# Mutations in a minibinder directed at an M48 family metallopeptidase

The target was an M48 family metallopeptidase from Paracoccaceae, or possibly one domain of that protein.

Target sequence: MGKPLRLSVRFTGTRGCKISMGGSDRVVMTVAEGATSEDRVRWLTDWYRNQLKLRVAPRVGDWSERLDVQVPQWGVRQMRTKWGSCNPDKHLIWVNLELAKKPLQCLDYVILHEMAHFLSRRHNDLFIATLDRHMPGWRQVRADLNALPLIADAG

The site considered here comprised a helical stretch of the target (R49 to E65), an adjoining strand (Q73 to R77), and the nearby residues N87, K90, L92 and W94. The binder was a 64-residue miniprotein with four strands and a helix.

Starting binder sequence: MRIEELEVEFKGYRYAIYRVIKPSGRVIVNIFSLDFTEEGFKELYKDYKKGKVKPLRKRIYEFR

Predicted complex (target, then binder):
Amino acid sequence: MGKPLRLSVRFTGTRGCKISMGGSDRVVMTVAEGATSEDRVRWLTDWYRNQLKLRVAPRVGDWSERLDVQVPQWGVRQMRTKWGSCNPDKHLIWVNLELAKKPLQCLDYVILHEMAHFLSRRHNDLFIATLDRHMPGWRQVRADLNALPLIADAG
Amino acid sequence: MRIEELEVEFKGYRYAIYRVIKPSGRVIVNIFSLDFTEEGFKELYKDYKKGKVKPLRKRIYEFR
């Protein structure tokens, strides 16, 4: 599940924007005929952000239980050089918005990776053991994620 | 599973408080910010636990 999503744009006489999945490989955007291309990009980005938030919230909870750590604070942001980050002192993780476009196992890997830093504070030797225990195939997921472009060509 | 999203404005920033309600009835609370500020998360969570949060909007998402 790493195939790119197709965007289908439909126009309507009604105001606003609706975005939904059209099967497994298509995003359908229904917008007013006067919408600019900048409007459509903004609305699609907001939709991806909302979809990602709804996927992150339960997964952070699940991983907190599995790792036996307090549920962290988290945020979603566009990142240019990282898929995620962790601030252990603030019990906080960041998730890259671009993960909204990737398979769900990539999201799980990034959440696990960043949350494992709550357990492996001094030398990171426990870090690998944590990943091996909770996601035995993590190295392939990392390899798949690293093979994907982090930021789409801005042109 | 049920997710309740509470949209909140707190000290000049927008947050969402997610209440993730498992089929077992367990509730997990986490906080998201679009314009993340690290200073606000813990303070907002304390206010939430004390019942002092007045959300701008609440949305409910049901799964299965």

All structures and all effects on binding were computed, not measured. Each mutant was built on, and compared with, the working design, meaning the best sequence up to that point. Mutations always refer to the binder. The starting design could not be placed reliably on the target.

## The binder's sheet and helix

V20A, in strand 2, was predicted to diminish binding. Alanine offers less hydrophobic surface than valine, but neither design had a dependable binding mode, so the loss could not be traced to a contact. The starting sequence remained the working design.

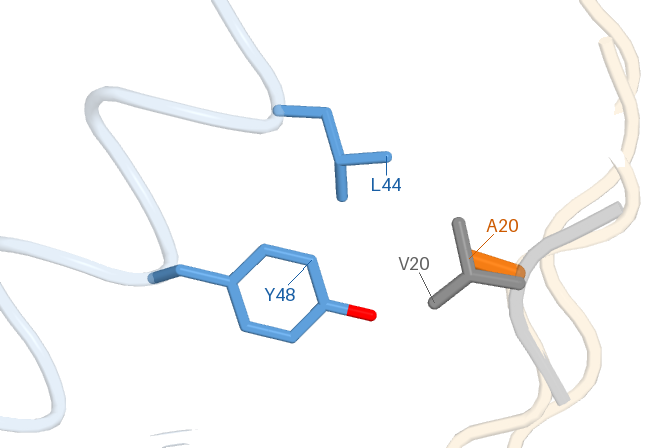
V20A near target L44 and Y48, with the earlier binder superposed on the mutant's pose (old side chain gray, new side chain orange, target residues blue). Each close-up shows one of several predicted models, with close polar atoms joined by dashes; the discussion ignores those that don't recur across predictions.

E5D/S33K/F41W also lowered predicted binding and was dropped. It shortened an acid in strand 1, added a positive charge to strand 3 and enlarged an aromatic residue in the helix. The placement stayed uncertain, and the three effects could not be separated.

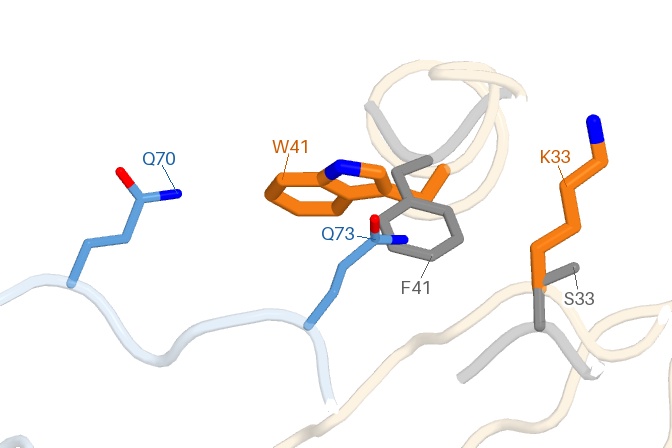
F41W and S33K with target Q70 and Q73, the earlier binder overlaid on the mutant's pose.

Predicted binding fell with F41L alone. This helix position stayed hydrophobic but lost its ring, and no trustworthy interface was available to show whether the ring mattered. F41 was retained.

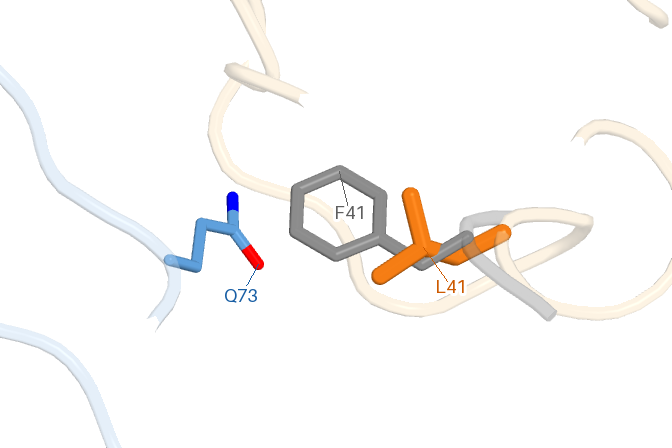
F41L beside target Q73, with the earlier binder superposed.

The K22Q/N30P/R59Q mutant was expected to bind more weakly and was set aside. It removed positive charges from strands 2 and 4 and put proline into strand 3. Proline lacks the backbone NH used in strand pairing, a plausible liability, although the unresolved complex implicated no single mutation.

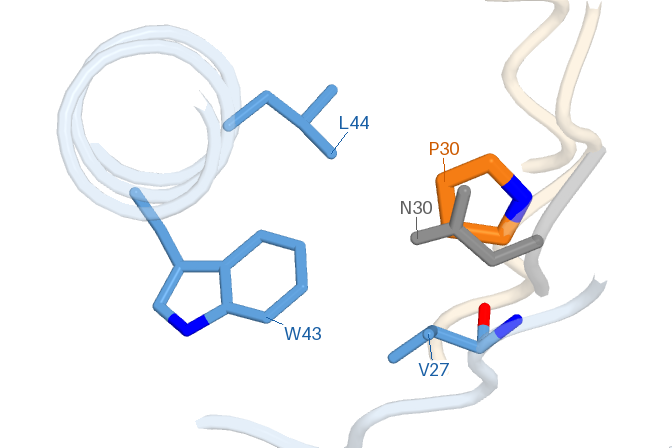
N30P with target V27, W43 and L44, the earlier binder overlaid.

Y18E/F41Y/K42I was predicted to diminish binding. An aromatic residue in strand 2 became an acid, while the helix gained a hydroxyl and traded a lysine for a branched hydrophobe. With no settled orientation to explain the result, none of these was kept.

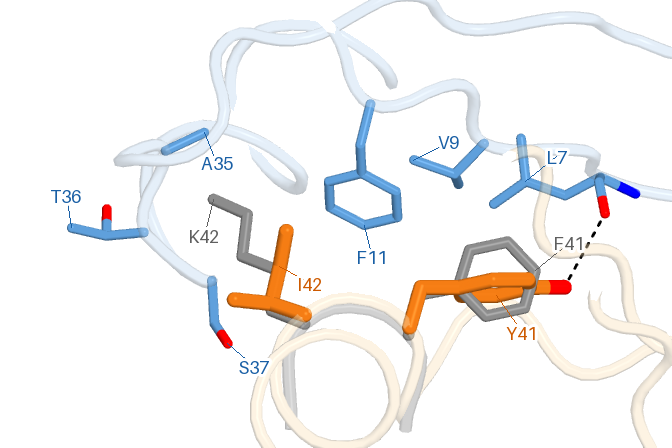
F41Y and K42I near target L7, V9, F11 and A35 to S37, with the earlier binder superposed.

Computed binding declined with E5Y/I28K/L34E, which was discarded. Strand 1 lost an acid, and hydrophobic residues in strand 3 and the following loop became charged. The models were too uncertain to show whether those charges faced the target or solvent.

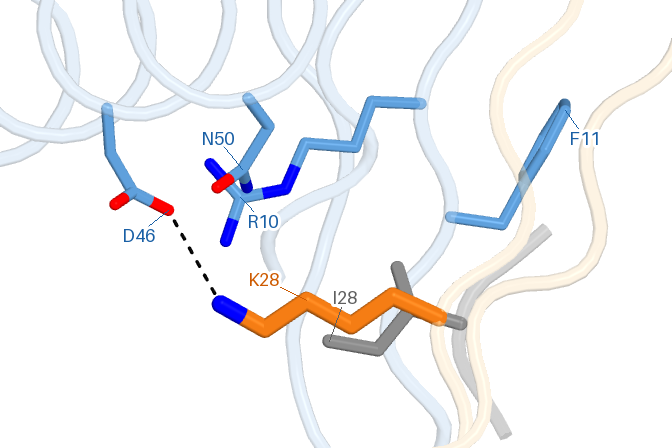
I28K among target R10, F11, D46 and N50, the earlier binder overlaid.

V20D/V29K/F36M likewise diminished predicted binding and was not adopted. Charges replaced valines in strands 2 and 3, and a flexible methionine replaced a ring in the loop. Valine generally suits strands much better than aspartate does, but no reliable contacts supported that explanation.

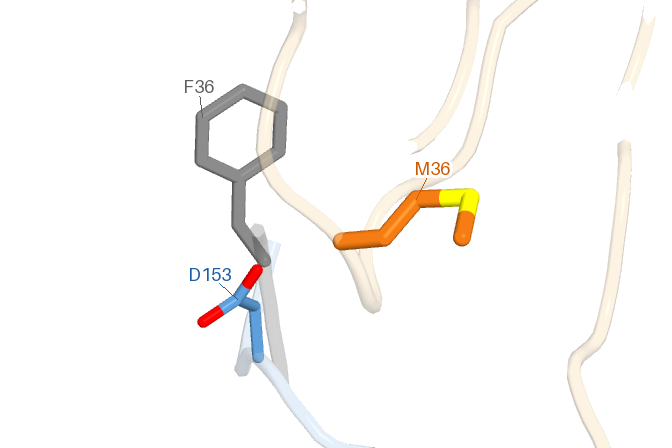
F36M near target D153, with the earlier binder superposed.

For V20L, the prediction was again weaker binding, with the binder's position still in doubt. Both a smaller and a larger hydrophobe had now fared worse than valine, perhaps reflecting its preference for strands. V20 stayed.

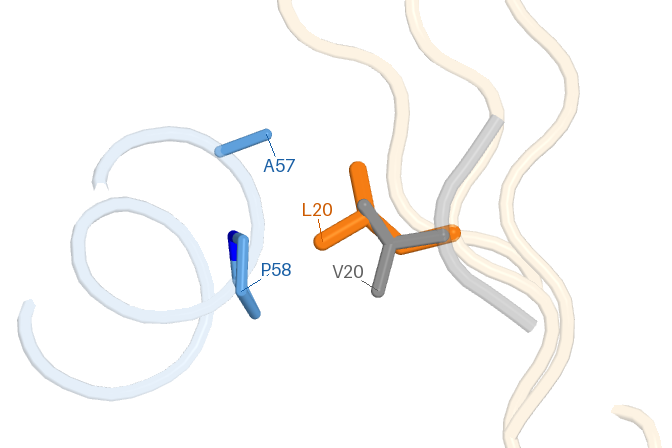
V20L with target A57 and P58.

## Binder strands 2 and 3 and the following loop

N30E was predicted to diminish binding. It exchanged a neutral amide in strand 3 for a longer, negatively charged side chain. Neither residue had a dependable partner on the target at this stage, and asparagine was kept.

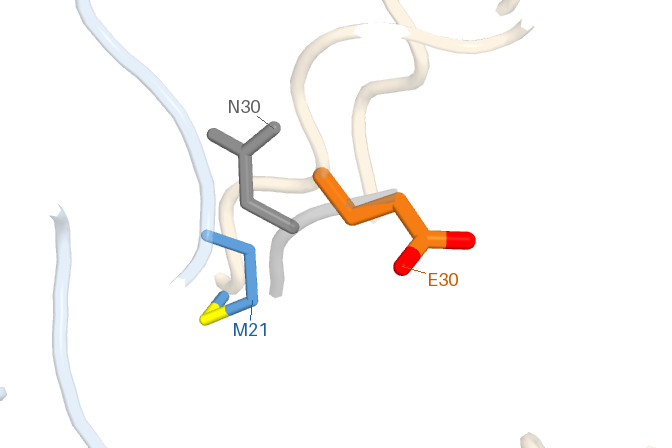
N30E near target M21, the earlier binder overlaid.

E5H/F36L/Y61N reduced expected binding and was rejected. It removed an acid from strand 1 and aromatic rings from the loop and strand 4. The complex remained ill defined, leaving the cause unknown.

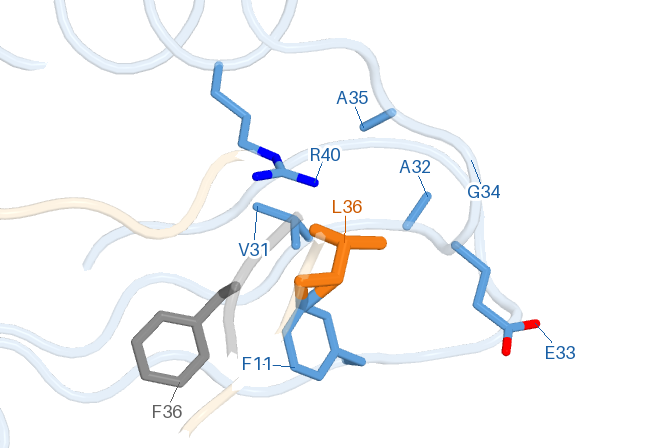
F36L with target F11, V31 to A35 and R40, the earlier binder superposed.

Modelled binding dropped with R26L, which replaced a positive charge in strand 3 with a hydrophobe. No credible interface accounted for the drop, and the working design kept its arginine.

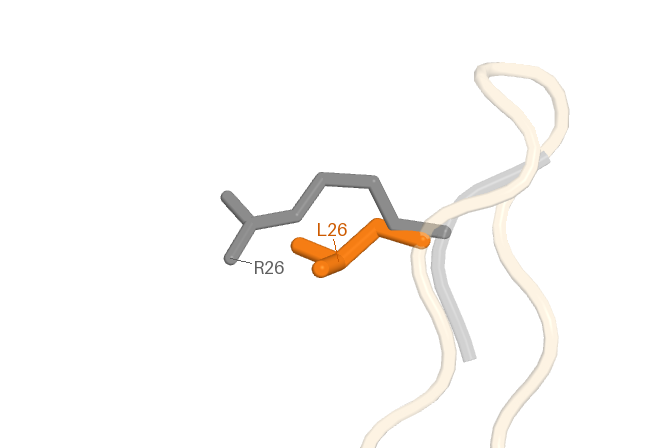
R26L with the earlier binder overlaid and no target residue close enough to be drawn.

K22E, a charge reversal in strand 2, was predicted to diminish binding. Such a swap can turn attraction into repulsion, but the uncertain placement identified no charged partner. The mutation was not retained.

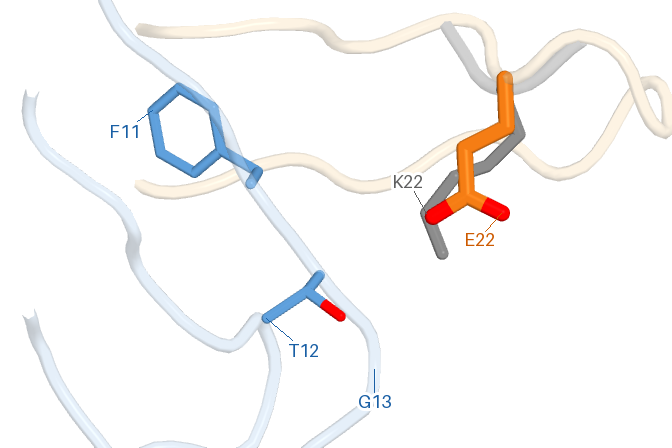
K22E near target F11, T12 and G13, with the earlier binder superposed.

The corresponding reversal in strand 3, R26E, also weakened predicted binding and was dropped. As both leucine and glutamate had fared worse than arginine, a positive charge may have been useful here, though the binding mode was still undetermined.

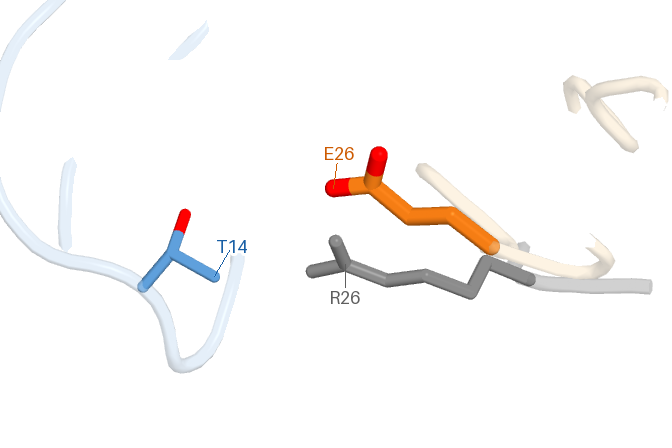
R26E beside target T14, the earlier binder overlaid.

K22N was expected to diminish binding as well, again without a dependable orientation. Because this mutation removed the charge without reversing it, the result suggested that lysine itself was useful. The working design was still the starting sequence.

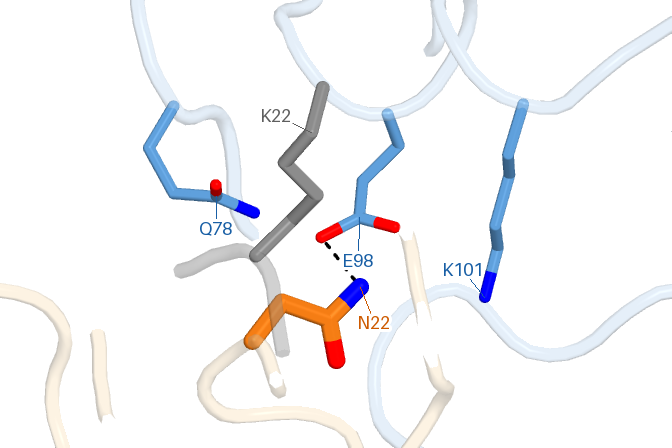
K22N with target Q78, E98 and K101, the earlier binder superposed.

F36Y, in the loop after strand 3, was predicted to boost binding. The binder now took up a defined position, in which Y36 formed a hydrogen bond with target R49. Tyrosine keeps the phenylalanine ring and adds a hydroxyl, so it may have suited a surface combining polar and hydrophobic groups. Methionine and leucine offer neither feature, although they had been tried only alongside other mutations. F36Y became the working design.

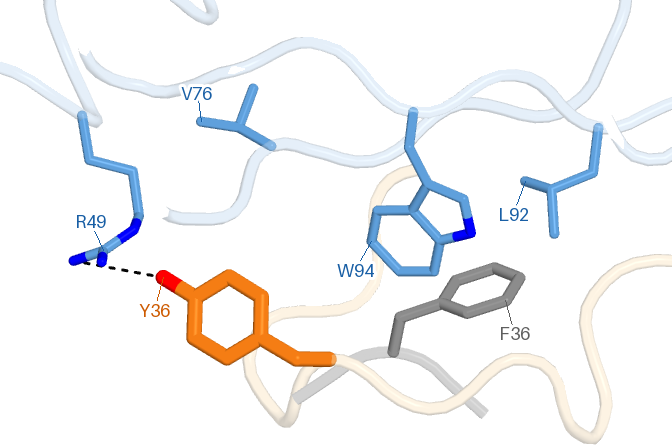
F36Y with target R49, V76, L92 and W94.

## The middle of the binder's sheet and its loops

K11R/Y18H/F32Q was predicted to boost binding greatly. Position 11, in a loop, made no persistent target contact as either lysine or arginine. In strand 2, Y18 had rested against target K53, A57 and W74, and the smaller H18 kept A57 and W74. In strand 3, F32 had covered target K53, W74, G75 and V76, whereas Q32 touched only W74.

Although these side chains reached less of the target, new contacts appeared around them. Binder S33 formed a backbone-to-backbone hydrogen bond with target W74, binder N30 packed against target V60, and the backbone of binder Y36 hydrogen-bonded to target R77. One interpretation is that the two large rings had held the binder away from the target strand, and that smaller or more flexible residues let the backbones pair more closely. No mutant isolated any of the three mutations, and all were carried into the working design.

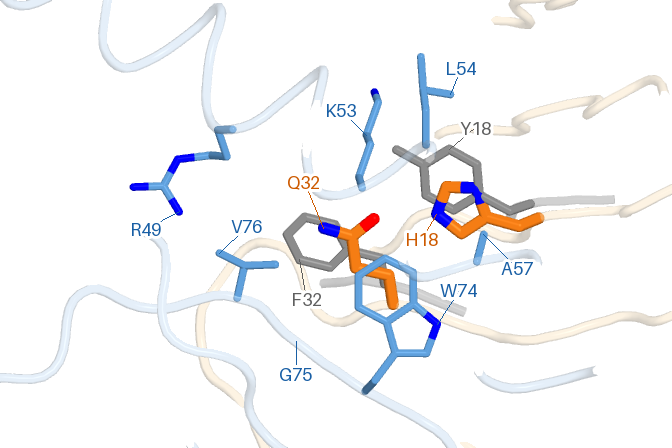
F32Q and Y18H with target R49, K53, L54, A57 and W74 to V76.

E38R, in the loop before the helix, diminished predicted binding. E38 had hydrogen-bonded to target N87 and W94 and packed against L92 and W94, whereas R38 only grazed N87, K90 and L92. Arginine cannot accept hydrogen bonds as a carboxylate does, and its charge probably suited the neighborhood of target K90 poorly.

The disturbance spread beyond that position. Binder N30 lost its contact with target V60, binder Y36 its backbone bond to target R77, and binder F41 its packing on target L92. A new hydrogen bond from binder Y61 to target K53 evidently did not compensate, and E38 was retained.

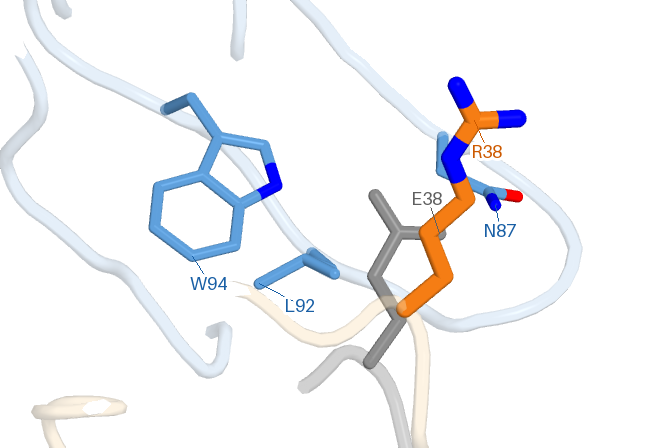
E38R with target N87, L92 and W94.

A large fall in predicted binding followed N30E/Q32K/Y36E. In the working design, N30 hydrogen-bonded to target W74 and the backbone of A57 while packing against V60 and W74. Q32 also lay on W74, and Y36 packed against target R77 and W94.

The mutant bound elsewhere in the model. Its E30 lay against target S8 and formed a salt bridge with R10, its K32 sat by target S8 and the like charge of target R26, and its E36 touched target P4. Three new charges were probably hard to accommodate on the partly hydrophobic surface around target W74 and W94, though their separate effects were unknown. The mutant was discarded.

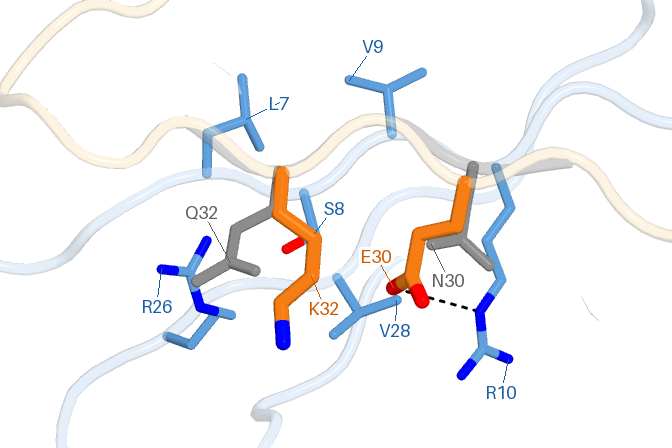
N30E and Q32K with target L7 to R10, R26 and V28, the earlier binder superposed on the mutant's pose.

N30F/I31Q/F41S was predicted to diminish binding sharply, and the binder could no longer be placed reliably. Phenylalanine could not reproduce the side-chain hydrogen bonds of N30 and may have been too bulky beside target V60 and W74. I31 had paired with target W74 through its backbone, which glutamine could also do in principle, though it favors strands less. Serine removed the ring with which F41 packed against target Q73 and L92. Any of these could have contributed, and none was kept.

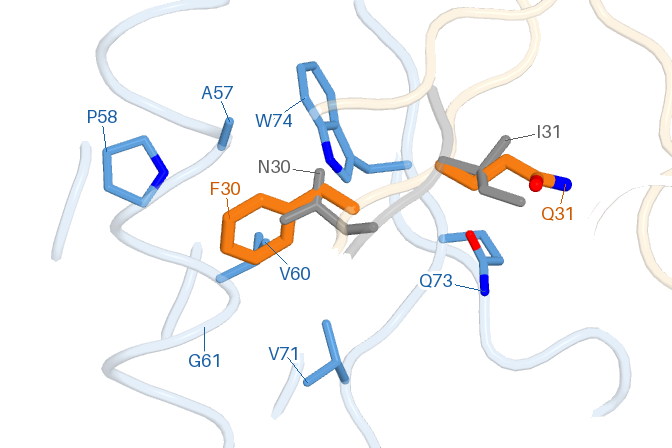
N30F and I31Q with target A57, P58, V60, G61, V71, Q73 and W74, the mutant overlaid on the earlier design's pose.

## The complete interface

The best design overall was K11R/Y18H/F32Q/F36Y. It was predicted to bind far better than the starting sequence, and its interface was modelled with confidence.

Final binder sequence: MRIEELEVEFRGYRYAIHRVIKPSGRVIVNIQSLDYTEEGFKELYKDYKKGKVKPLRKRIYEFR

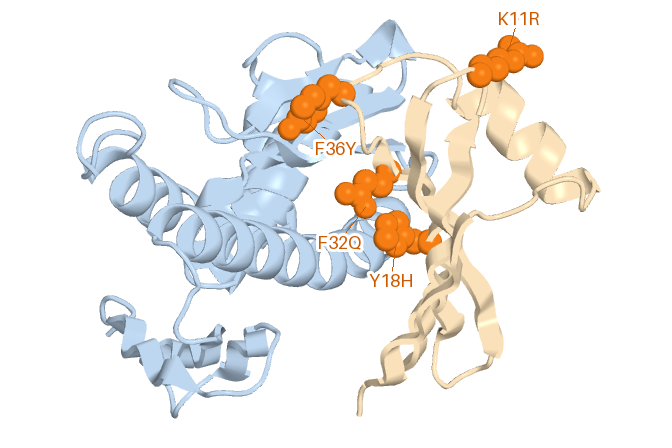
The final complex, with the target pale blue, the binder pale orange and side chains that differ from the start shown as orange spheres.

The predictions favored a binder that paired strand 3 with the target strand, through backbone hydrogen bonds from I31 and S33 to target W74. Around that tryptophan they favored neutral, moderately sized polar side chains: asparagine at binder position 30, and histidine at 18 with glutamine at 32, the latter two tested only as part of a group. In the following loop they favored tyrosine at 36, whose final partners were target R77 and W94, and glutamate at 38, accepting hydrogen bonds from target N87 and W94. Binder F41 supplied aromatic packing against target Q73 and L92.

Along the target helix, the model placed hydrophobic binder residues against uncharged surface: M1, I3 and V20 on P58, V20 also on A57, I28 on G61, and Y61 and F63 on L54. Salt bridges bordered the interface, joining binder E5, K22, R26 and E39 to target K53, D62, E65 and K90, respectively. These contacts were consistent with the losses on mutating V20, K22 and R26, although those comparisons involved uncertain placements. Binder R59 remained close to the like charge of target K53 and was never tested alone.

The predictions disfavored arginine at binder position 38, loss of the positive charges at 22 and 26, and combinations that put charged or bulky side chains beside target W74. They favored close backbone pairing at that residue, supported by hydrophobic packing and complementary charges on either side.